# Minibinder variants against a Bosea acylphosphatase

The target is an acylphosphatase from an unclassified Bosea.

Target sequence: MTALRIIVSGVVQGVGYRQWLRERALLAGVAGWVRNRSDGTVEALLAGAPDTLEALVAEARKGPRGARVTDIERREASAADHADPDFPIAPSL

Starting binder sequence: VPELITPEELAALFRFGEGLIAEGRELRREGASDEEVERHAFDVYVFLAAVDDVAEAGVEDPRVLRALLRLARRVKREKRRLVRAARRRQ

This is the structural model for those sequences.
């Protein structure tokens, strides 16, 4: 079990990206959360098997039909990060 | 405090919905597979969730919100027509 934090840039807010990612994560058994950031990006914590996380990140590069993803930055998960098996849409930051 | 949707994001959402209407009509005309119908329905779900988010966050011009809600109703209607047509082929 590993954890990864991502920051997704592009046309990604207001186009259903968070809801789409939650559905994909739940289907894959990935715990975590997703939220909008005030800079227009989408942030997510992903926790699961390494190969499963790589597959989910590859899907995240495509996103839902309405989105246009231009970049995904990977960051280490912090000790304070808490992954939820229900993969909530967390409050915007 | 959540940020309001940008003009670019709002335009993308309108294009998303209009594309779903066009896709639903094409799929009905061609005779869609079950997989294509399911994928279309999922995209409609994602679109409607995005519309709900925009409505909750608010838009500066209420005419824009009304137009978006009208588009959402059209998208739902076209999806229902597609599902109905697919069932008749079975």
């Amino acid at each position: 079990m590993t954890a990864l934090r991502i920051i997704v840039s592009g046309v990604v807010q207001g186009v259903g990206y968070r809801q789409w990612l939650r559905e994909r994560a739940l289907l894959a058994g990935v715990a975590g959360w997703v939220r909008n950031r005030s800079d227009g990006t989408v942030e997510a914590l992903l926790a699961g098997a390494p190969d499963t996380l790589e597959a989910l990140v590859a899907e995240a590069r495509k996103g839902p039909r309405g989105a246009r993803v231009t970049d995904i930055e990977r960051r280490e998960a912090s000790a304070a990060d808490h992954a939820d098996p229900d993969f909530p849409i967390a409050p915007s930051l | 405090v959540p940020e309001l949707i940008t003009p670019e994001e709002l335009a993308a959402l309108f294009r998303f919905g209009e594309g779903l209407i066009a896709e639903g009509r094409e799929l009905r005309r061609e005779g869609a597979s079950d997989e294509e119908v399911e994928r279309h329905a999922f995209d409609v779900y994602v679109f409607l969730a995005a519309v709900d988010d925009v409505a909750e966050a608010g838009v500066e011009d209420p005419r824009v919100l009304r137009a978006l809600l009208r588009l959402a109703r059209r998208v739902k209607r076209e999806k229902r027509r597609l599902v109905r047509a697919a069932r008749r082929r079975q």

All structures and binding outcomes here are computed predictions, and none has been measured.

## Alanine in place of Asp43

Binder Asp43, in helix 2, forms a salt bridge with target Arg65. What does alanine do here?

The variant is predicted to bind far worse than the starting design, which remains the reference. No reliable bound arrangement emerges, probably because a methyl group cannot replace the charge pairing.

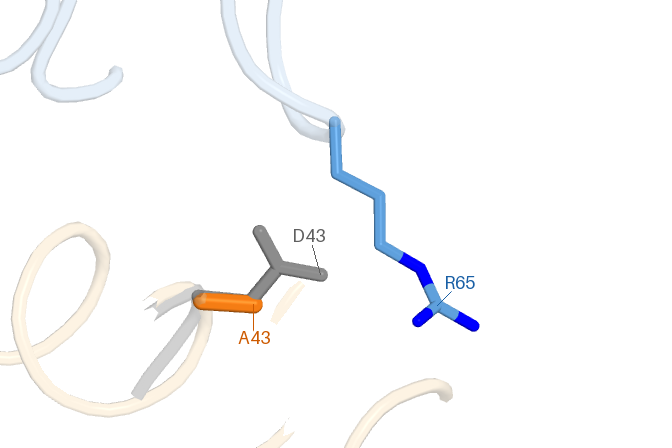
Alanine (orange) in place of Asp43 (gray), overlaid on the reference pose, with target Arg65 in blue. Dashes in these pictures mark polar contacts in a single prediction; the discussion ignores those that don't recur across predictions.

## Aspartate in place of Phe42

Next door, binder Phe42 rests against target Trp20 and Glu23. How does aspartate compare?

It gives a much poorer predicted binder whose placement is uncertain. Losing the aromatic packing is a likely cause, perhaps compounded by repulsion from target Glu23.

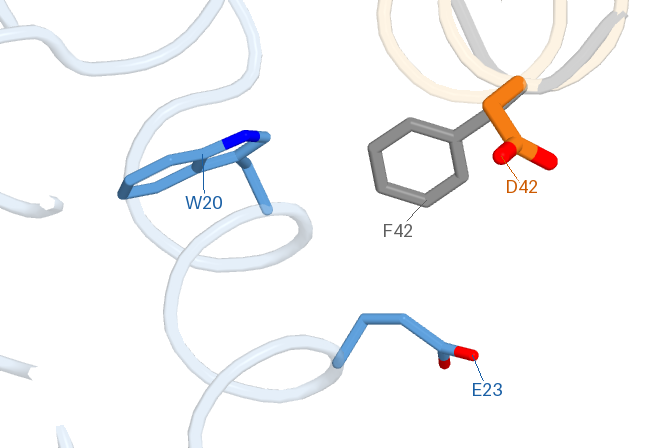
Aspartate in place of Phe42, overlaid on the reference pose beside target Trp20 and Glu23.

## Phenylalanine in place of Pro2

Pro2, in the binder's opening loop, makes no lasting target contact. What follows if it becomes phenylalanine?

The design ranks worse and cannot be placed with confidence. No lost contact at this position explains that, though proline's rigidity may help shape the loop.

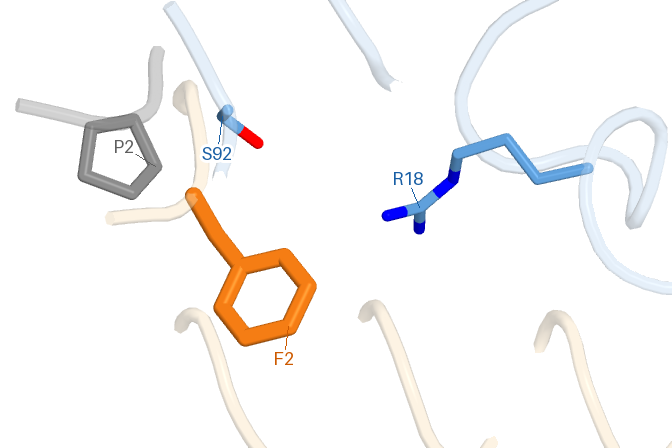
Phenylalanine in place of Pro2, overlaid on the reference pose with target Arg18 and Ser92.

## Isoleucine in place of Val46

Binder Val46, in helix 2, nestles against target Gly16, Trp20 and Pro64. What difference does isoleucine, one carbon larger, make?

This variant is predicted to bind far better and becomes the reference. Ile46 touches target Gly16, Gln19 and Trp20. Elsewhere, binder Glu8 gains a salt bridge to target Arg68, and binder Tyr45 packs against and hydrogen-bonds to target Gln19, which loses its hydrogen bond to binder Asp53. The longer hydrophobic branch may fill the space better and settle the binder into these contacts.

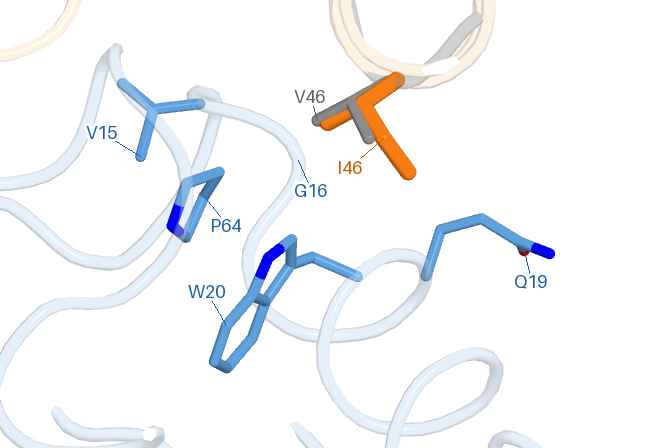
Isoleucine in place of Val46, among target Val15, Gly16, Gln19, Trp20 and Pro64.

## Phenylalanine in place of Ala50

A helical turn farther on, binder Ala50 lies against target Val15. How does phenylalanine fare there?

It ranks far worse, and no dependable bound structure results. The helix runs close to a target loop here, probably leaving no room for a ring.

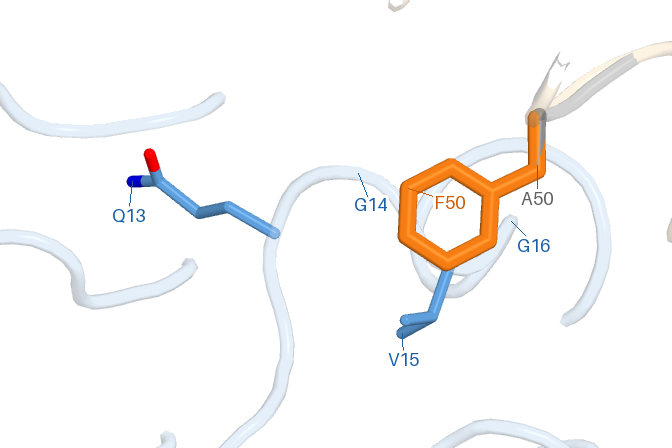
Phenylalanine in place of Ala50, overlaid on the reference pose by target Gln13 through Gly16.

## Tryptophan in place of Phe16

Binder Phe16, in helix 1, leans on target Arg65 and Gly66. What happens with tryptophan's larger ring system?

The mutation is predicted to destabilize the complex greatly. Trp16 keeps the same partners, but binder Glu8 loses target Val11 and Arg68, and binder Glu9 loses target Gln13. Binder Asp53 gains contact with target Gly14 and a hydrogen bond to the Gly16 backbone. The added bulk may shift the binder, lifting the start of helix 1 away.

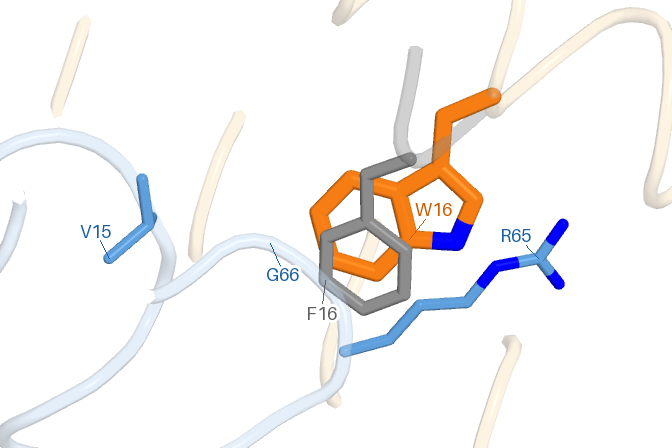
Tryptophan in place of Phe16, near target Val15, Arg65 and Gly66.

## Glutamate in place of Arg39

Binder Arg39, in helix 2, sits near the likewise positive target Arg65. Does reversing its charge with glutamate matter?

Predicted binding is about the same, so Arg39 stays. Glu39 removes the like-charge pairing but finds no steady partner, suggesting that the repulsion costs little.

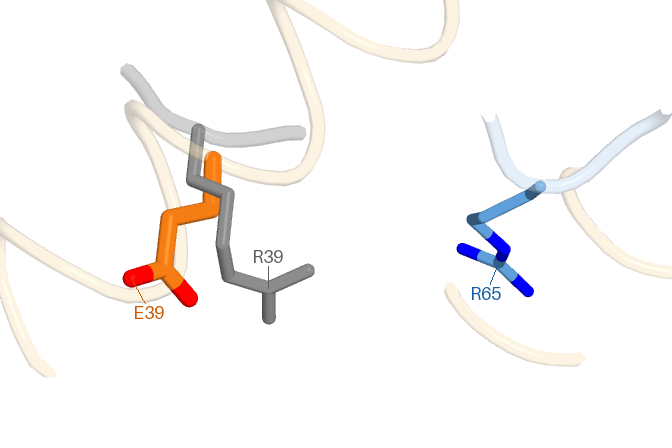
Glutamate in place of Arg39, with target Arg65.

## Glycine in place of Ala50

This round returns to binder Ala50 and its contact with target Val15. What if glycine removes the side chain altogether?

The result is a better predicted binder and the new reference. Gly50 only grazes target Gly14, Val15 and Gly16. Meanwhile, binder Ile5 meets target Gln13, and binder Glu9 hydrogen-bonds to the target backbone at Val12 and Gln13. Glycine usually costs helix stability, but here it may permit a closer approach, consistent with phenylalanine's result.

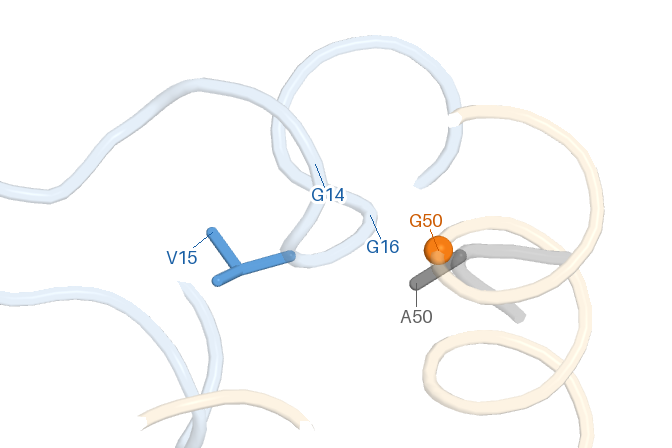
Glycine in place of Ala50, facing target Gly14, Val15 and Gly16.

## Arginine in place of Glu3

Glu3, in the binder's opening loop, just brushes target Asn36 and Ser92 in the reference. How does arginine behave there?

It is predicted to stabilize the complex and is carried forward. Arg3 hydrogen-bonds to target Gln13 and lies against target Ser38 and Gly40. Binder Ile5 lets go of target Gln13, and binder Glu9 of target Val11 and Val12. Arginine's reach and hydrogen-bonding tip apparently outweigh those losses.

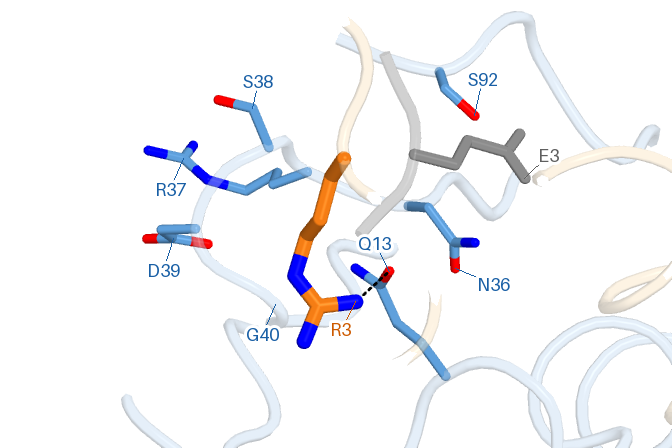
Arginine in place of Glu3, with target Gln13, Asn36 through Gly40, and Ser92.

## Arginine in place of Phe42

Binder Phe42 covers target Trp20 and the acidic target Glu23. What does a positive arginine do in its place?

The design is predicted to bind worse. Arg42 holds no steady contact, and binder Tyr45 loses a hydrogen bond to target Glu23. Since either charge ranks below phenylalanine, this patch seems to prefer nonpolar packing.

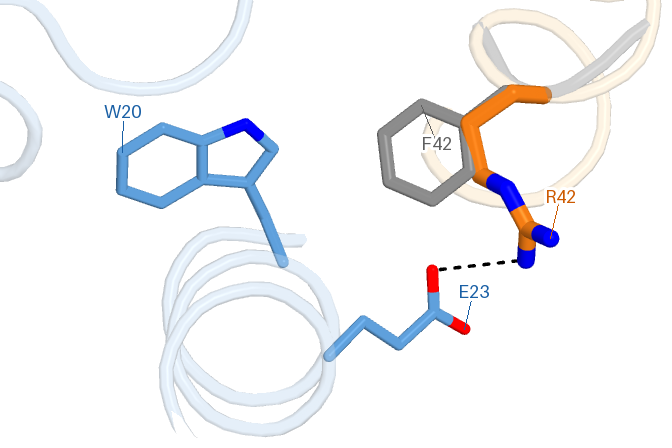
Arginine in place of Phe42, beside target Trp20 and Glu23.

## Arginine in place of Glu26

Binder Glu26, in helix 1, has no persistent target partner. Does switching it to arginine change anything?

The ranking is essentially unchanged, and the reference stands. Arg26 also makes no steady contact, so it is probably too distant for its charge to matter.

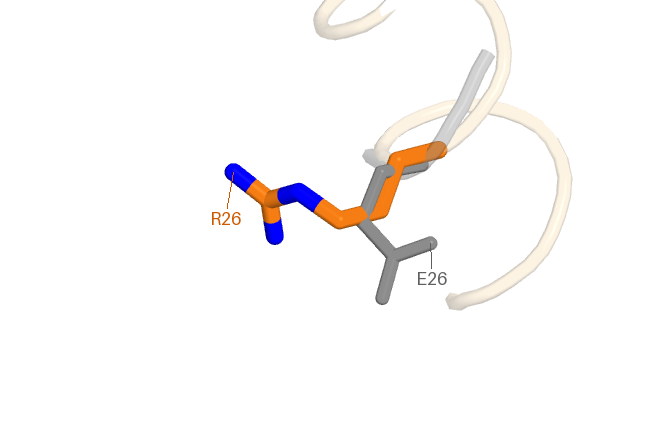
Arginine in place of Glu26, with no target residue near enough to draw.

## Glutamate in place of Asp53

Binder Asp53, in helix 2, forms a salt bridge with target Arg18. What comes of lengthening it to glutamate?

The variant ranks about level with the reference and is not adopted. Glu53 keeps the bridge, packs against target Gly14 and Arg18, and hydrogen-bonds to target Asn36 and the Gly14 backbone. The cost of ordering a more flexible side chain may offset these additions.

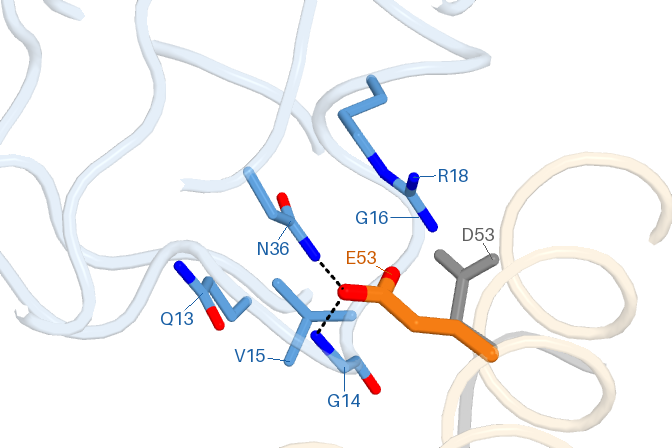
Glutamate in place of Asp53, with target Gln13 through Gly16, Arg18 and Asn36.

## Alanine in place of Asp43, in the current reference

Binder Asp43 now packs against target Arg65 as well as pairing with its charge. How does alanine fare alongside Arg3, Ile46 and Gly50?

Again it is predicted to bind far worse. Ala43 still touches target Arg65, which points to the missing salt bridge as the cause.

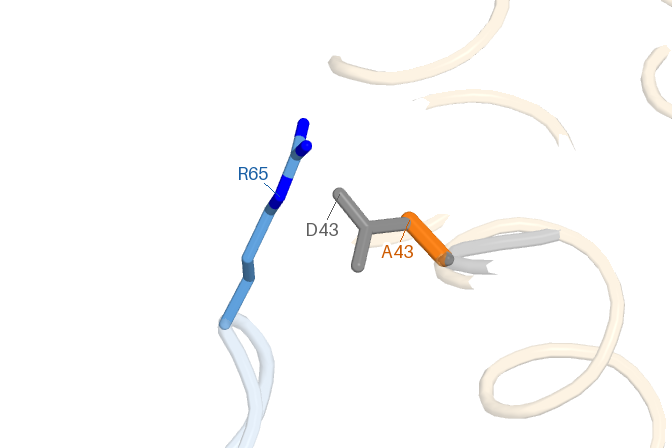
Alanine in place of Asp43, next to target Arg65.

## Valine in place of Leu20

Binder Leu20, in helix 1, only skims target Arg65. What is the effect of the shorter valine?

Predicted binding hardly moves, and Leu20 is kept. Val20 makes similarly light contact. Target Arg65 gains a hydrogen bond to the backbone of binder Gly19 and loses its packing with binder Asp43, changes that may cancel.

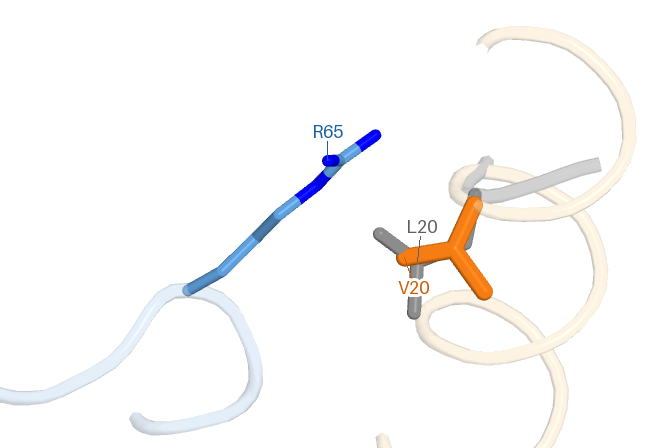
Valine in place of Leu20, near target Arg65.

## Leucine in place of Phe16

The ring of binder Phe16 lies over target Arg65 and Gly66. How does nonaromatic leucine compare?

The two rank about equally, so Phe16 remains. Leu16 reaches the same target residues. Taken with tryptophan's result, this suggests that a moderately sized hydrophobic group matters more than aromaticity.

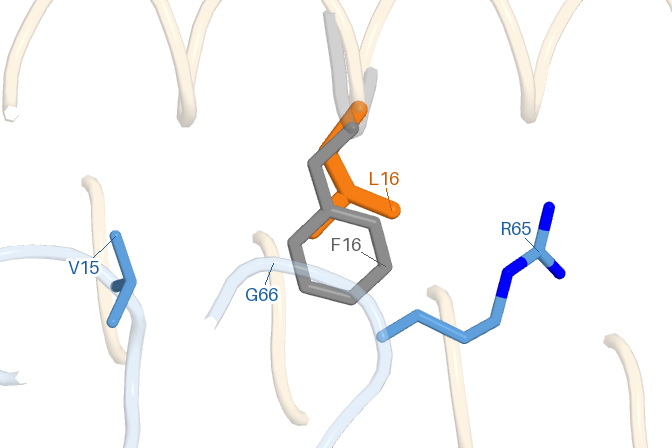
Leucine in place of Phe16, with target Val15, Arg65 and Gly66.

## Glutamine in place of Glu9

Binder Glu9, in helix 1, rests on target Gln13. What happens with glutamine, similar in shape but neutral?

It makes a poorer predicted binder. Gln9 still rests on target Gln13, so the contacts do not explain the drop, though longer-range effects of the charge might.

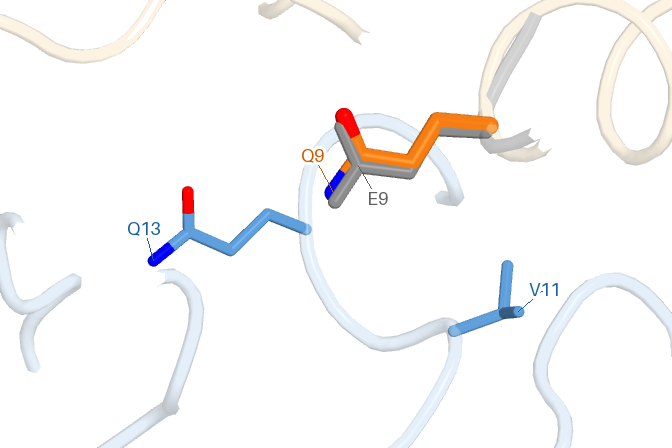
Glutamine in place of Glu9, by target Val11 and Gln13.

## Leucine in place of Ala12

Binder Ala12, in helix 1, lightly touches target Val11, Val15 and Gly66. What does the larger leucine bring?

The mutation is predicted to destabilize the complex. Leu12 presses against target Val11 and Arg68, and binder Glu9 also meets Val11. However, binder Arg15 now lies near the like-charged target Arg68, and binder Arg3 loses target Ser38. These shifts may cost more than the new packing provides.

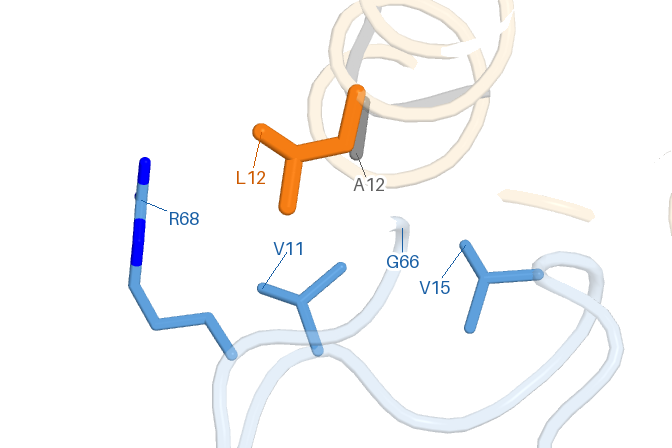
Leucine in place of Ala12, among target Val11, Val15, Gly66 and Arg68.

## Leucine in place of Arg3

Binder Arg3 hydrogen-bonds to target Gln13 and contacts target Ser38 and Gly40. How does leucine do in this loop?

It ranks worse. Leu3 has no lasting contact, although binder Ile5 regains target Gln13 and binder Glu9 regains target Val11 and Val12. Leucine probably lacks the length and polar tip that suit this site.

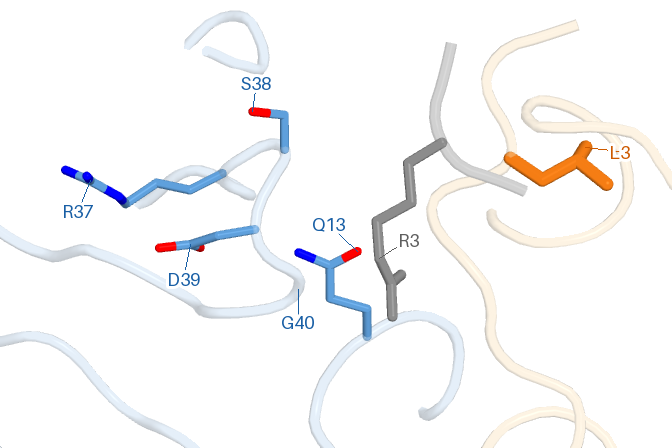
Leucine in place of Arg3, with target Gln13 and Arg37 through Gly40.

## The resulting design and what this target wants

The best design overall carries arginine in place of Glu3, isoleucine in place of Val46 and glycine in place of Ala50. It is predicted to bind far better than the start, with a confidently modelled interface.

Final sequence: VPRLITPEELAALFRFGEGLIAEGRELRREGASDEEVERHAFDVYIFLAGVDDVAEAGVEDPRVLRALLRLARRVKREKRRLVRAARRRQ

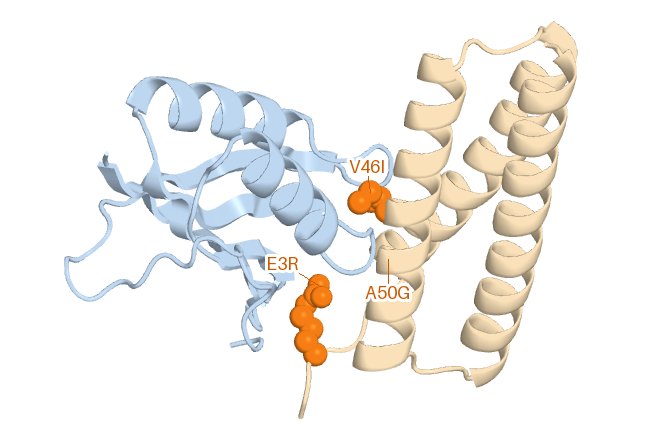
The final complex, with the target pale blue, the binder pale orange and the side chains that differ from the start as orange spheres.

The predictions favor an acidic binder residue at position 43 to pair with target Arg65, which binder Glu23 also bridges. Binder Glu8 and an acid at position 53 likewise meet target Arg68 and Arg18. For nonpolar packing, they favor binder Phe42 and Ile46 against target Trp20, and phenylalanine or leucine at position 16. Binder Tyr45 adds hydrogen bonds to target Gln19 and Glu23, while binder Arg3 and Glu9 are the preferred partners for target Gln13. Glycine suits position 50, opposite the target loop.

On the binder, the predictions argue against neutralizing Asp43 or Glu9, putting a charge at position 42, or using phenylalanine at 2 or leucine at 3. They also disfavor extra bulk at positions 12, 16 and 50, even where it creates new contacts.